# Mutations at the interface of an antibody Fv and a VapC toxin

Target, a type II toxin-antitoxin system VapC family toxin from Acidobacteriota: MKLLLDTHTFIWTVLNTRRLPKAALEAIQNENNDVYVSSVSYWEISIKSRLGKIDLYNLTTSDLIPSATEMGFISIGLLPDEAVSQDGLLENTHFDPFDRMLIWQAIQRNFVLVSRDPKFSKFQKFGLKLLWK

Starting Fv: VH: EVQLQESGPSLVKPSQTLSLTCSVTGDSNIDADWSWIRKFPGNKLEYMGYIYDEEDIHYHPSLKSRISITRDTSKNQYYLQLNSVTTEDTATYYCARGVLIYWGQGTSVTVSS VL: DIVLTQSPATLSVTPGDSVSLSCRASQSIYRFLHWYQQKSHESPRLLIKYANKLQSGIPSRFSGSGSGTDFTLSINSVETEDFGMYFCQQLGSKTDTFGGGTKLEIK

Backbone model:
Amino acid sequence: MKLLLDTHTFIWTVLNTRRLPKAALEAIQNENNDVYVSSVSYWEISIKSRLGKIDLYNLTTSDLIPSATEMGFISIGLLPDEAVSQDGLLENTHFDPFDRMLIWQAIQRNFVLVSRDPKFSKFQKFGLKLLWK
Amino acid sequence: EVQLQESGPSLVKPSQTLSLTCSVTGDSNIDADWSWIRKFPGNKLEYMGYIYDEEDIHYHPSLKSRISITRDTSKNQYYLQLNSVTTEDTATYYCARGVLIYWGQGTSVTVSS
Amino acid sequence: DIVLTQSPATLSVTPGDSVSLSCRASQSIYRFLHWYQQKSHESPRLLIKYANKLQSGIPSRFSGSGSGTDFTLSINSVETEDFGMYFCQQLGSKTDTFGGGTKLEIK
């Protein structure tokens, strides 16, 4: 499988795996799976960390890049075509721009999004694949 | 800057419930998990469990039947209850923030008749 | 449960010596290992987080290395305040565990 970690799943995977359920952790650790982290998540973390909304355990956002590399994760950027086409995601009740962009990247690249957020289930009819439990 | 202080009885009789309080001052970022750890007289450390919120609590399997960890965020306090104690529960009890980055001072608890 | 085995149990050294303390895990814990110092009548003090990240306020003579199952805490030129107990702790599973400790004592 090709897995995209949502922002909190990424933080928990590298800093506090106690918060991951068994199925998610096993999928992330499975050598046959490719695990991706988006630049959208790094951007969200840098913003929310400075606002005191995410605990990085006295590490900085830039410390997460080598942590991801050491775990064998592949960092991906945001393509211009992805950024402009996301307005075709016709779900109109969830407005968080980081979530919508991650969801759209997962749909466009045919990745499975690894996320605890129950609000994401409404995007499955638009082609989102989810993994948690 | 985060400071944690444990409080509660120093002596508890066997079969009773041990109740401890962790009071937190300083950084009040609540996006963290809060843990209880104990150190036995042989210097053996045991992780007891954590609370993040009321839907994300974990207990050590050996304690699961008699432990409860709860919180009151309005008071910035975290609570440990350990039921049916025996003399083998005599230990120094610590609370800690996050993945055990900040520790309280510890409180010594003796279980005896 | 993941078992952490620390060795040696006791290490006797003279101030100025350089030492290495070992922690071995019963299965891979990647880099999810913390090192603590505990002096008599004090709370544990975090030295190294995530195998090799020095905690703020800890002297640079302390360092950590390793990943997977084999981890090392190194103290370059031991000082008199460094004597005490050293513990490793894993957070690579839902239930954290601690090593049995290494006592660093004056020779």

The site centres on target residues Val14 to Arg19 and a target loop from Asp55 to Leu59, with target Glu70 also engaged. Binder residues are marked HC (heavy chain) or LC (light chain) and numbered sequentially along each chain. All structures and binding effects are computed from models rather than measured. Each variant is built on and compared with the baseline, the best design so far.

## The third CDRs and their neighbours

Variant 1 combines HC G98N, LC L91F and LC G92D. HC Gly98 grazes target Arg18 and Tyr57, while target Thr17 hydrogen-bonds to the LC Leu91 backbone and lies near LC Gly92. If the binder is given these mutations, it is predicted to bind about as well, so the baseline stands. HC Asn98 packs against target Tyr57, but HC Val99 loses that contact and the LC bonds to target Thr17 and the Arg18 backbone disappear. Gains and losses may cancel.

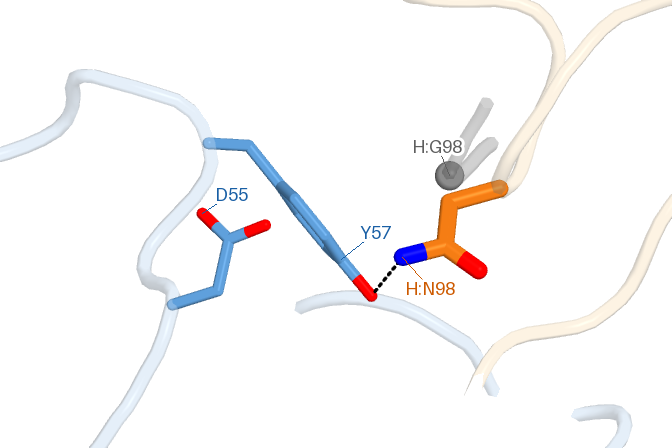
HC G98N with target Asp55 and Tyr57, showing the old side chain in gray, the new in orange and target residues in blue. Throughout, dashed lines are the polar contacts of just the one model drawn; only those that persist from model to model count as bonds in the text.

Variant 2, LC S93G, removes a side chain that only brushes target Thr17 and Arg18. The predicted outcome is a large loss of affinity. No reliable binding geometry emerges, and such light contacts do not explain the loss.

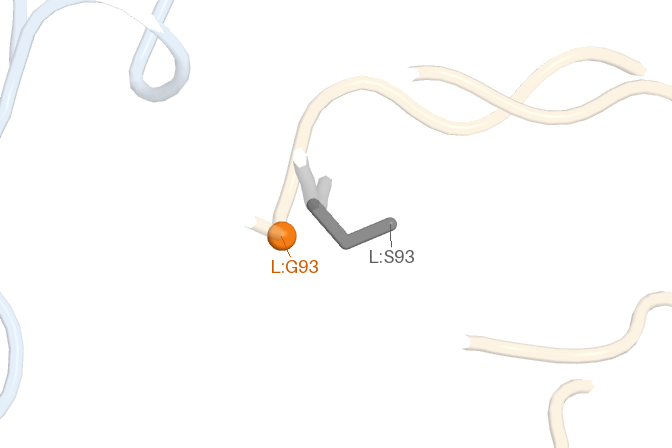
LC S93G, with no target residue near enough to draw.

Variant 3 carries HC D31G, S35T and R97N. HC Asp31 skims target Arg19 and Lys53 to Asp55, HC Ser35 grazes target Arg18, and HC Arg97 forms a salt bridge with target Asp55. With these installed, the Fv is expected to be an inferior binder. Its placement is uncertain. Removing the salt bridge may contribute, but no mutation is tested alone.

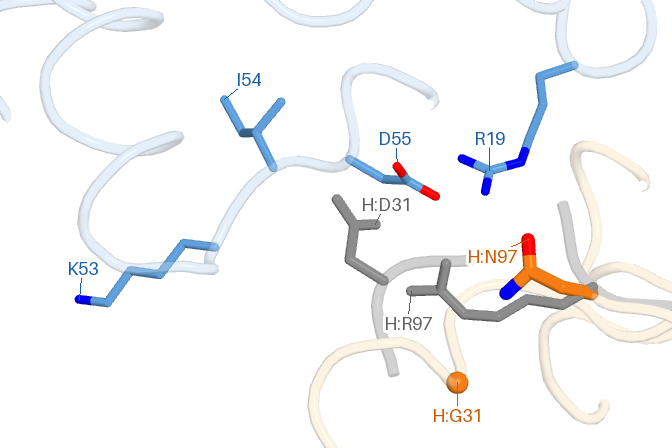
HC D31G and R97N overlaid on the baseline pose, with target Arg19, Lys53, Ile54 and Asp55.

Variant 4 pairs HC I101S with LC Y30H. HC Ile101 rests against target Tyr57, and LC Tyr30 lightly touches target Gln29 and Met71. Given both, the binder is predicted to bind far worse. The complex is unresolved, but a small polar serine plausibly covers the tyrosine ring less well than isoleucine does.

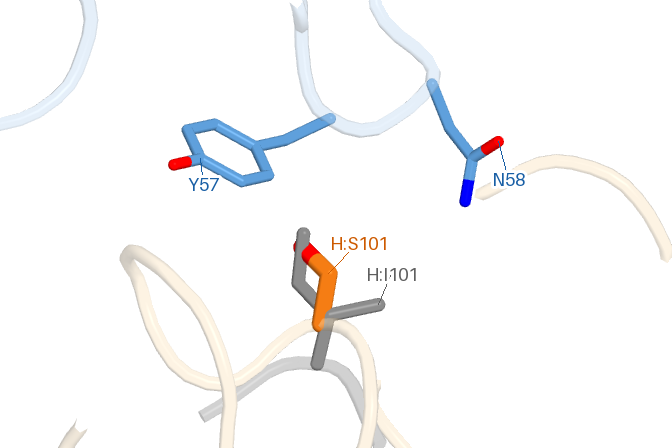
HC I101S with target Tyr57 and Asn58.

Variant 5 introduces LC I29V, F32L and G92E. LC Ile29 has no steady contact, LC Phe32 covers target Val14, Leu15 and Thr17, and LC Gly92 grazes that threonine. The prediction is a large loss of affinity, with no dependable pose. Losing the broad aromatic face is one possible cause among three.

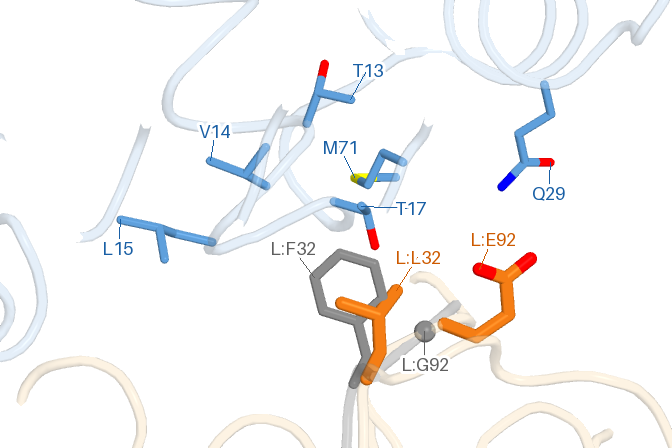
LC F32L and G92E overlaid on the baseline pose, with target Val14, Leu15, Thr17 and Gln29.

Variant 6 makes HC Y50E and I101F, replacing residues that lie against target Arg18 and Tyr57, respectively. With both installed, the Fv is predicted to be a far inferior binder and cannot be placed with confidence. Glutamate could complement arginine's charge but gives up the ring, and phenylalanine may crowd its site.

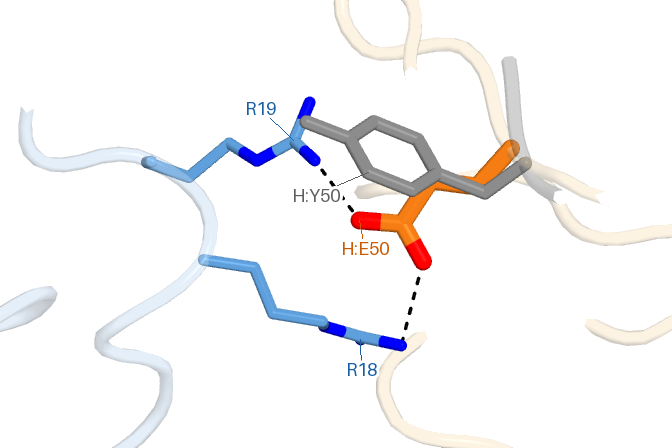
HC Y50E with target Arg18 and Arg19.

## Around target Asn16 to Arg19

Variant 7, LC G92Y, puts a large ring where glycine just reaches target Thr17. If the binder is given this mutation, it is predicted to bind better, and the variant becomes the baseline. LC Tyr92 packs against target Thr17, bonds to it through the backbone and hydrogen-bonds to target Gln29. LC Leu91 loses its bond to target Thr17, and LC Lys94 trades its bond to target Arg18 for packing. The tyrosine probably fills unused space while reaching a new polar partner.

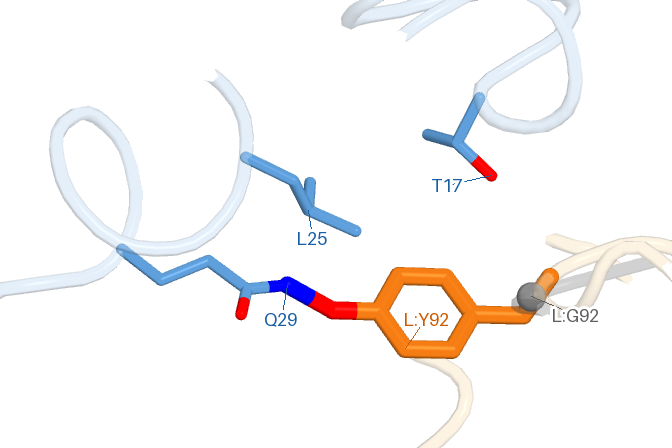
LC G92Y with target Thr17, Leu25 and Gln29.

Variant 8 combines HC D33W, V99L and I101D. HC Asp33 hydrogen-bonds to target Asn16 and pairs with target Arg18. HC Val99 contacts target Asn16 and, with HC Ile101, target Tyr57. The predicted outcome is a steep loss of affinity, without a credible pose. Lost charge pairing, added bulk and a carboxylate beside the ring could each contribute.

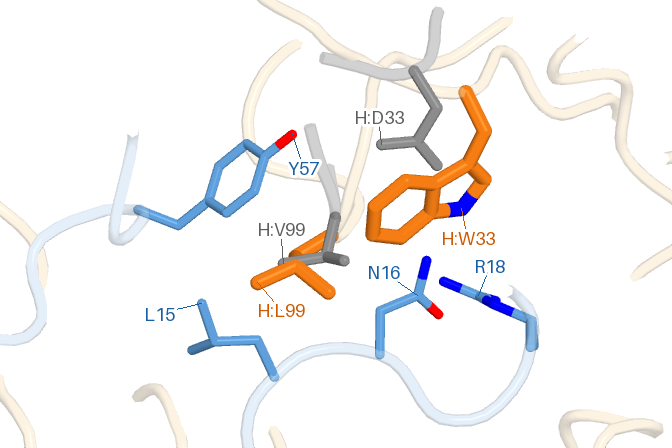
HC D33W and V99L with target Leu15, Asn16, Arg18 and Tyr57.

Variant 9, HC V99E, changes only the valine lying against target Asn16 and Tyr57. With it installed, the Fv is expected to be a much poorer binder. No trustworthy complex results, which suggests that this packing site cannot offset the cost of burying a charge.

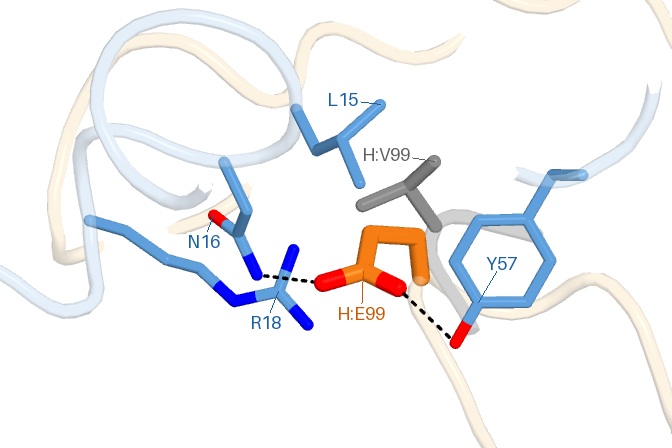
HC V99E with target Leu15, Asn16, Arg18 and Tyr57.

Variant 10 joins HC D33E and G98N. HC Asp33 engages target Asn16 and Arg18, and in this baseline HC Gly98 makes a backbone hydrogen bond to the same arginine. Given this pair, the binder is expected to bind better, and both are carried forward. HC Glu33 keeps both partners and adds a salt bridge to target Arg19, presumably through its longer reach. HC Asn98 meets target Tyr57 and hydrogen-bonds to target Asp55, which loses its bridge to HC Arg97. Neither mutation can be credited alone.

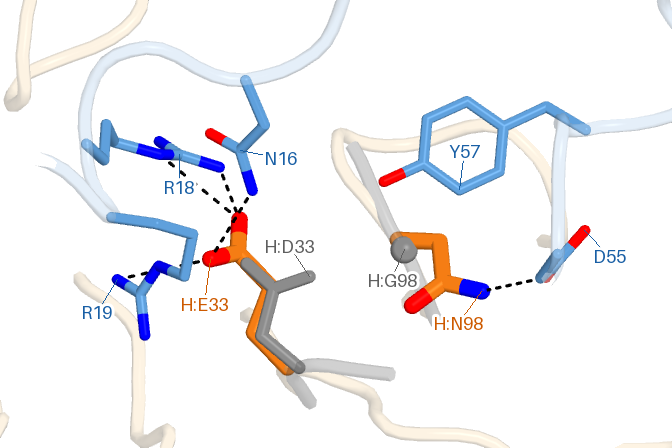
HC D33E and G98N with target Asn16, Arg18, Arg19, Asp55 and Tyr57.

## Around target Tyr57 and Leu59

Variant 11, HC I101L, reshapes a side chain resting on target Tyr57. The predicted outcome is essentially no change in affinity, and isoleucine stays. Leucine keeps the contact, so either aliphatic shape appears to suit the ring.

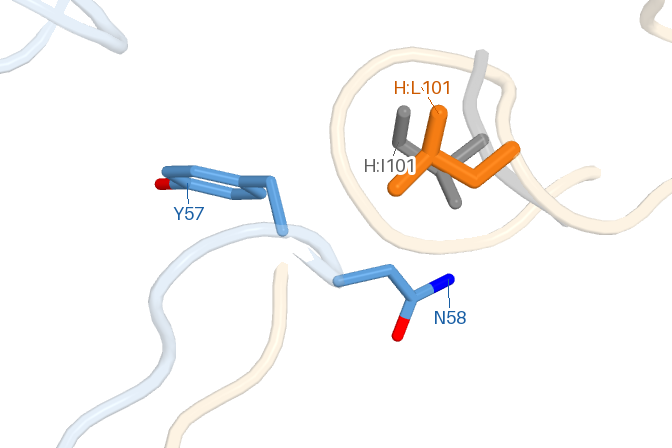
HC I101L with target Tyr57 and Asn58.

Variant 12, LC K53I, replaces a lysine that lies against target Leu59 and forms a salt bridge with target Asp63. With it installed, the Fv is predicted to be a roughly equivalent binder, and the baseline is kept. Isoleucine retains only the leucine contact. Some other LC contacts lapse, but HC gains, including the restored bridge from HC Arg97 to target Asp55, may compensate.

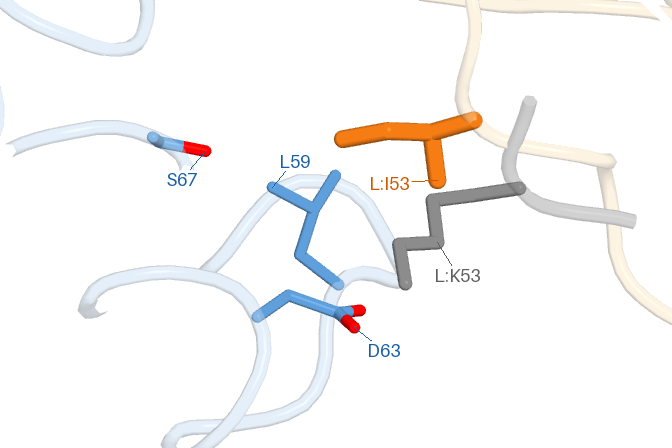
LC K53I with target Leu59, Asp63 and Ser67.

## CDR-L1 and other loops facing the target helices

Variant 13, LC F32K, replaces the ring covering target Val14, Leu15 and Thr17. If the binder is given this lysine, it is predicted to bind worse. LC Lys32 hydrogen-bonds to the target Thr13 backbone but no longer covers target Leu15, and LC Tyr92 loses its backbone bond to target Thr17. A flexible, charged chain seems a poor match for this largely nonpolar patch.

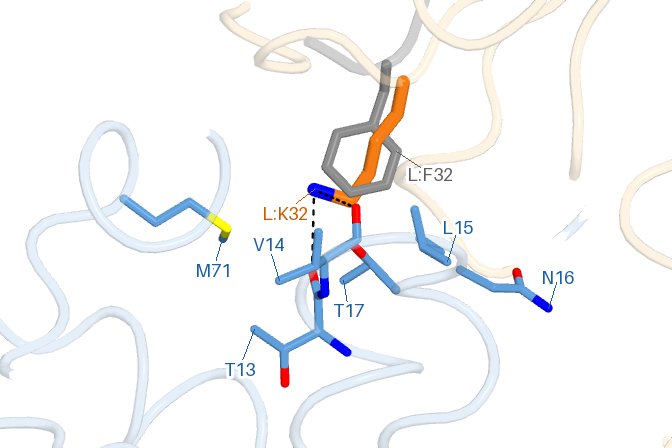
LC F32K with target Thr13 to Thr17 and Met71.

Variant 14 pairs LC Y30V with F32E. LC Tyr30 now rests on target Met71, and LC Phe32 covers the target Val14 patch. A large loss of affinity is predicted, and the binding mode is unresolved. Removing two rings while placing charge by nonpolar residues is a plausible cause.

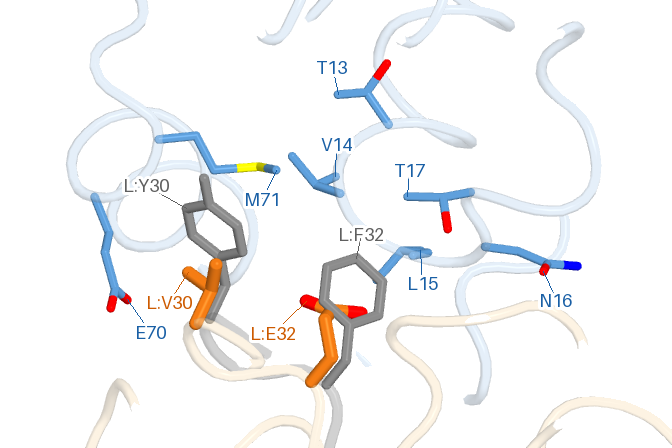
LC F32E and Y30V overlaid on the baseline pose, with target Thr13 to Thr17, Glu70 and Met71.

Variant 15 carries LC R31N, F32I and Q55T. LC Arg31 contacts target Ser67 and forms a salt bridge with target Glu70, LC Phe32 covers its patch, and LC Gln55 grazes target Asn58. With these installed, the Fv is expected to be a far inferior binder, with no settled pose. The lost bridge may matter, and the result again fits a preference for phenylalanine at LC 32.

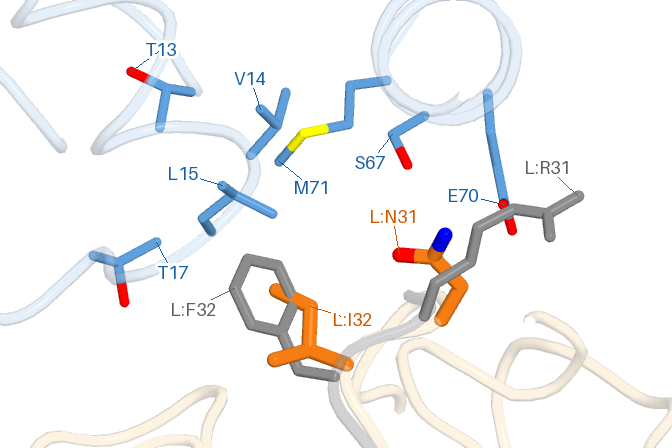
LC F32I and R31N overlaid on the baseline pose, with target Val14, Leu15, Thr17, Ser67 and Glu70.

Variant 16 combines HC I30V, HC Y52F and LC Y30H. HC Ile30 has no steady contact, HC Tyr52 lies against target Arg19, and LC Tyr30 against target Met71. Given all three, the binder is predicted to bind better, and they enter the baseline. HC Val30 still lacks a partner and HC Phe52 preserves the packing. LC His30 keeps the methionine contact and hydrogen-bonds to target Glu70 in place of LC Ser67, while LC Arg31 gains a bond to target Ser67. This network may explain the gain, although the histidine is not tested alone. Its acceptance here points tentatively to HC I101S as the liability in variant 4.

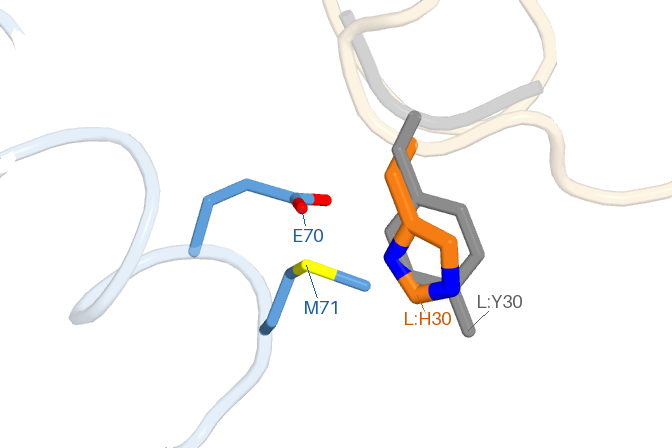
LC Y30H with target Glu70 and Met71.

Variant 17 repeats LC S93G, at a serine that now has no steady target contact. The predicted outcome is little or no change in affinity, and serine stays. Glycine only brushes target Thr17 and Arg18. The contrast with variant 2 suggests that the effect depends on the surrounding sequence, in a way the contacts do not explain.

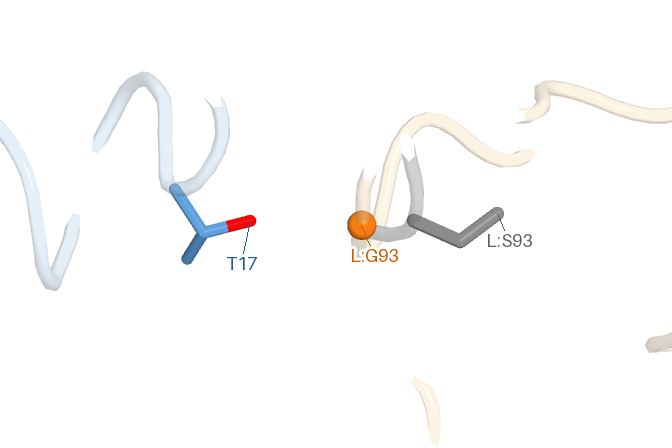
LC S93G with target Thr17.

## The whole interface

The best design is variant 16, which is predicted to bind far better than the start and has a confidently modelled interface. It carries HC I30V, D33E, Y52F and G98N with LC Y30H and G92Y.

Final Fv: VH: EVQLQESGPSLVKPSQTLSLTCSVTGDSNVDAEWSWIRKFPGNKLEYMGYIFDEEDIHYHPSLKSRISITRDTSKNQYYLQLNSVTTEDTATYYCARNVLIYWGQGTSVTVSS VL: DIVLTQSPATLSVTPGDSVSLSCRASQSIHRFLHWYQQKSHESPRLLIKYANKLQSGIPSRFSGSGSGTDFTLSINSVETEDFGMYFCQQLYSKTDTFGGGTKLEIK

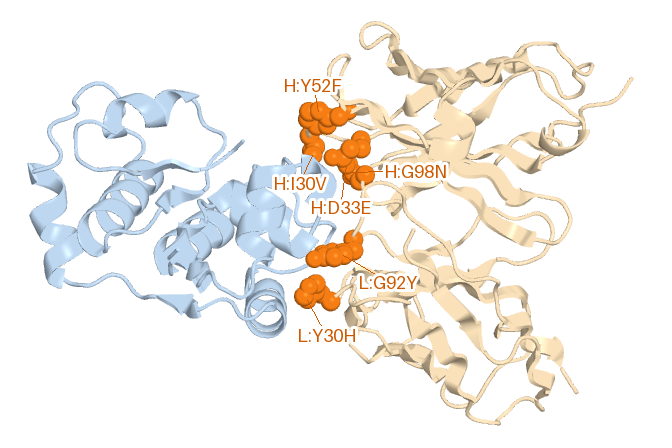
The final complex, with the target in pale blue, the binder in pale orange and side chains that differ from the start as orange spheres.

Around target Arg18 and Arg19, the predictions favor acids flanked by aromatic rings. In the final model LC Asp96 pairs with the first arginine and HC Glu33 and Asp56 with the second, supported by HC Tyr47, Tyr50 and Phe52. Target Tyr57 is suited by HC Asn98, HC Val99 and isoleucine or leucine at HC 101. The light chain does best with Phe32 over target Val14 and Leu15, Tyr92 between target Thr17 and Gln29, and His30 and Arg31 beside target Glu70. LC Tyr50 covers target Leu15 and Leu59, and LC 53 accepts lysine or isoleucine.

The predictions most directly disfavor glutamate at HC 99 and lysine at LC 32. Combined mutations also caution against other replacements of LC Phe32 and against polar or aromatic residues at HC 101. Glycine at LC 93 brings no predicted gain and, in one background, a large loss.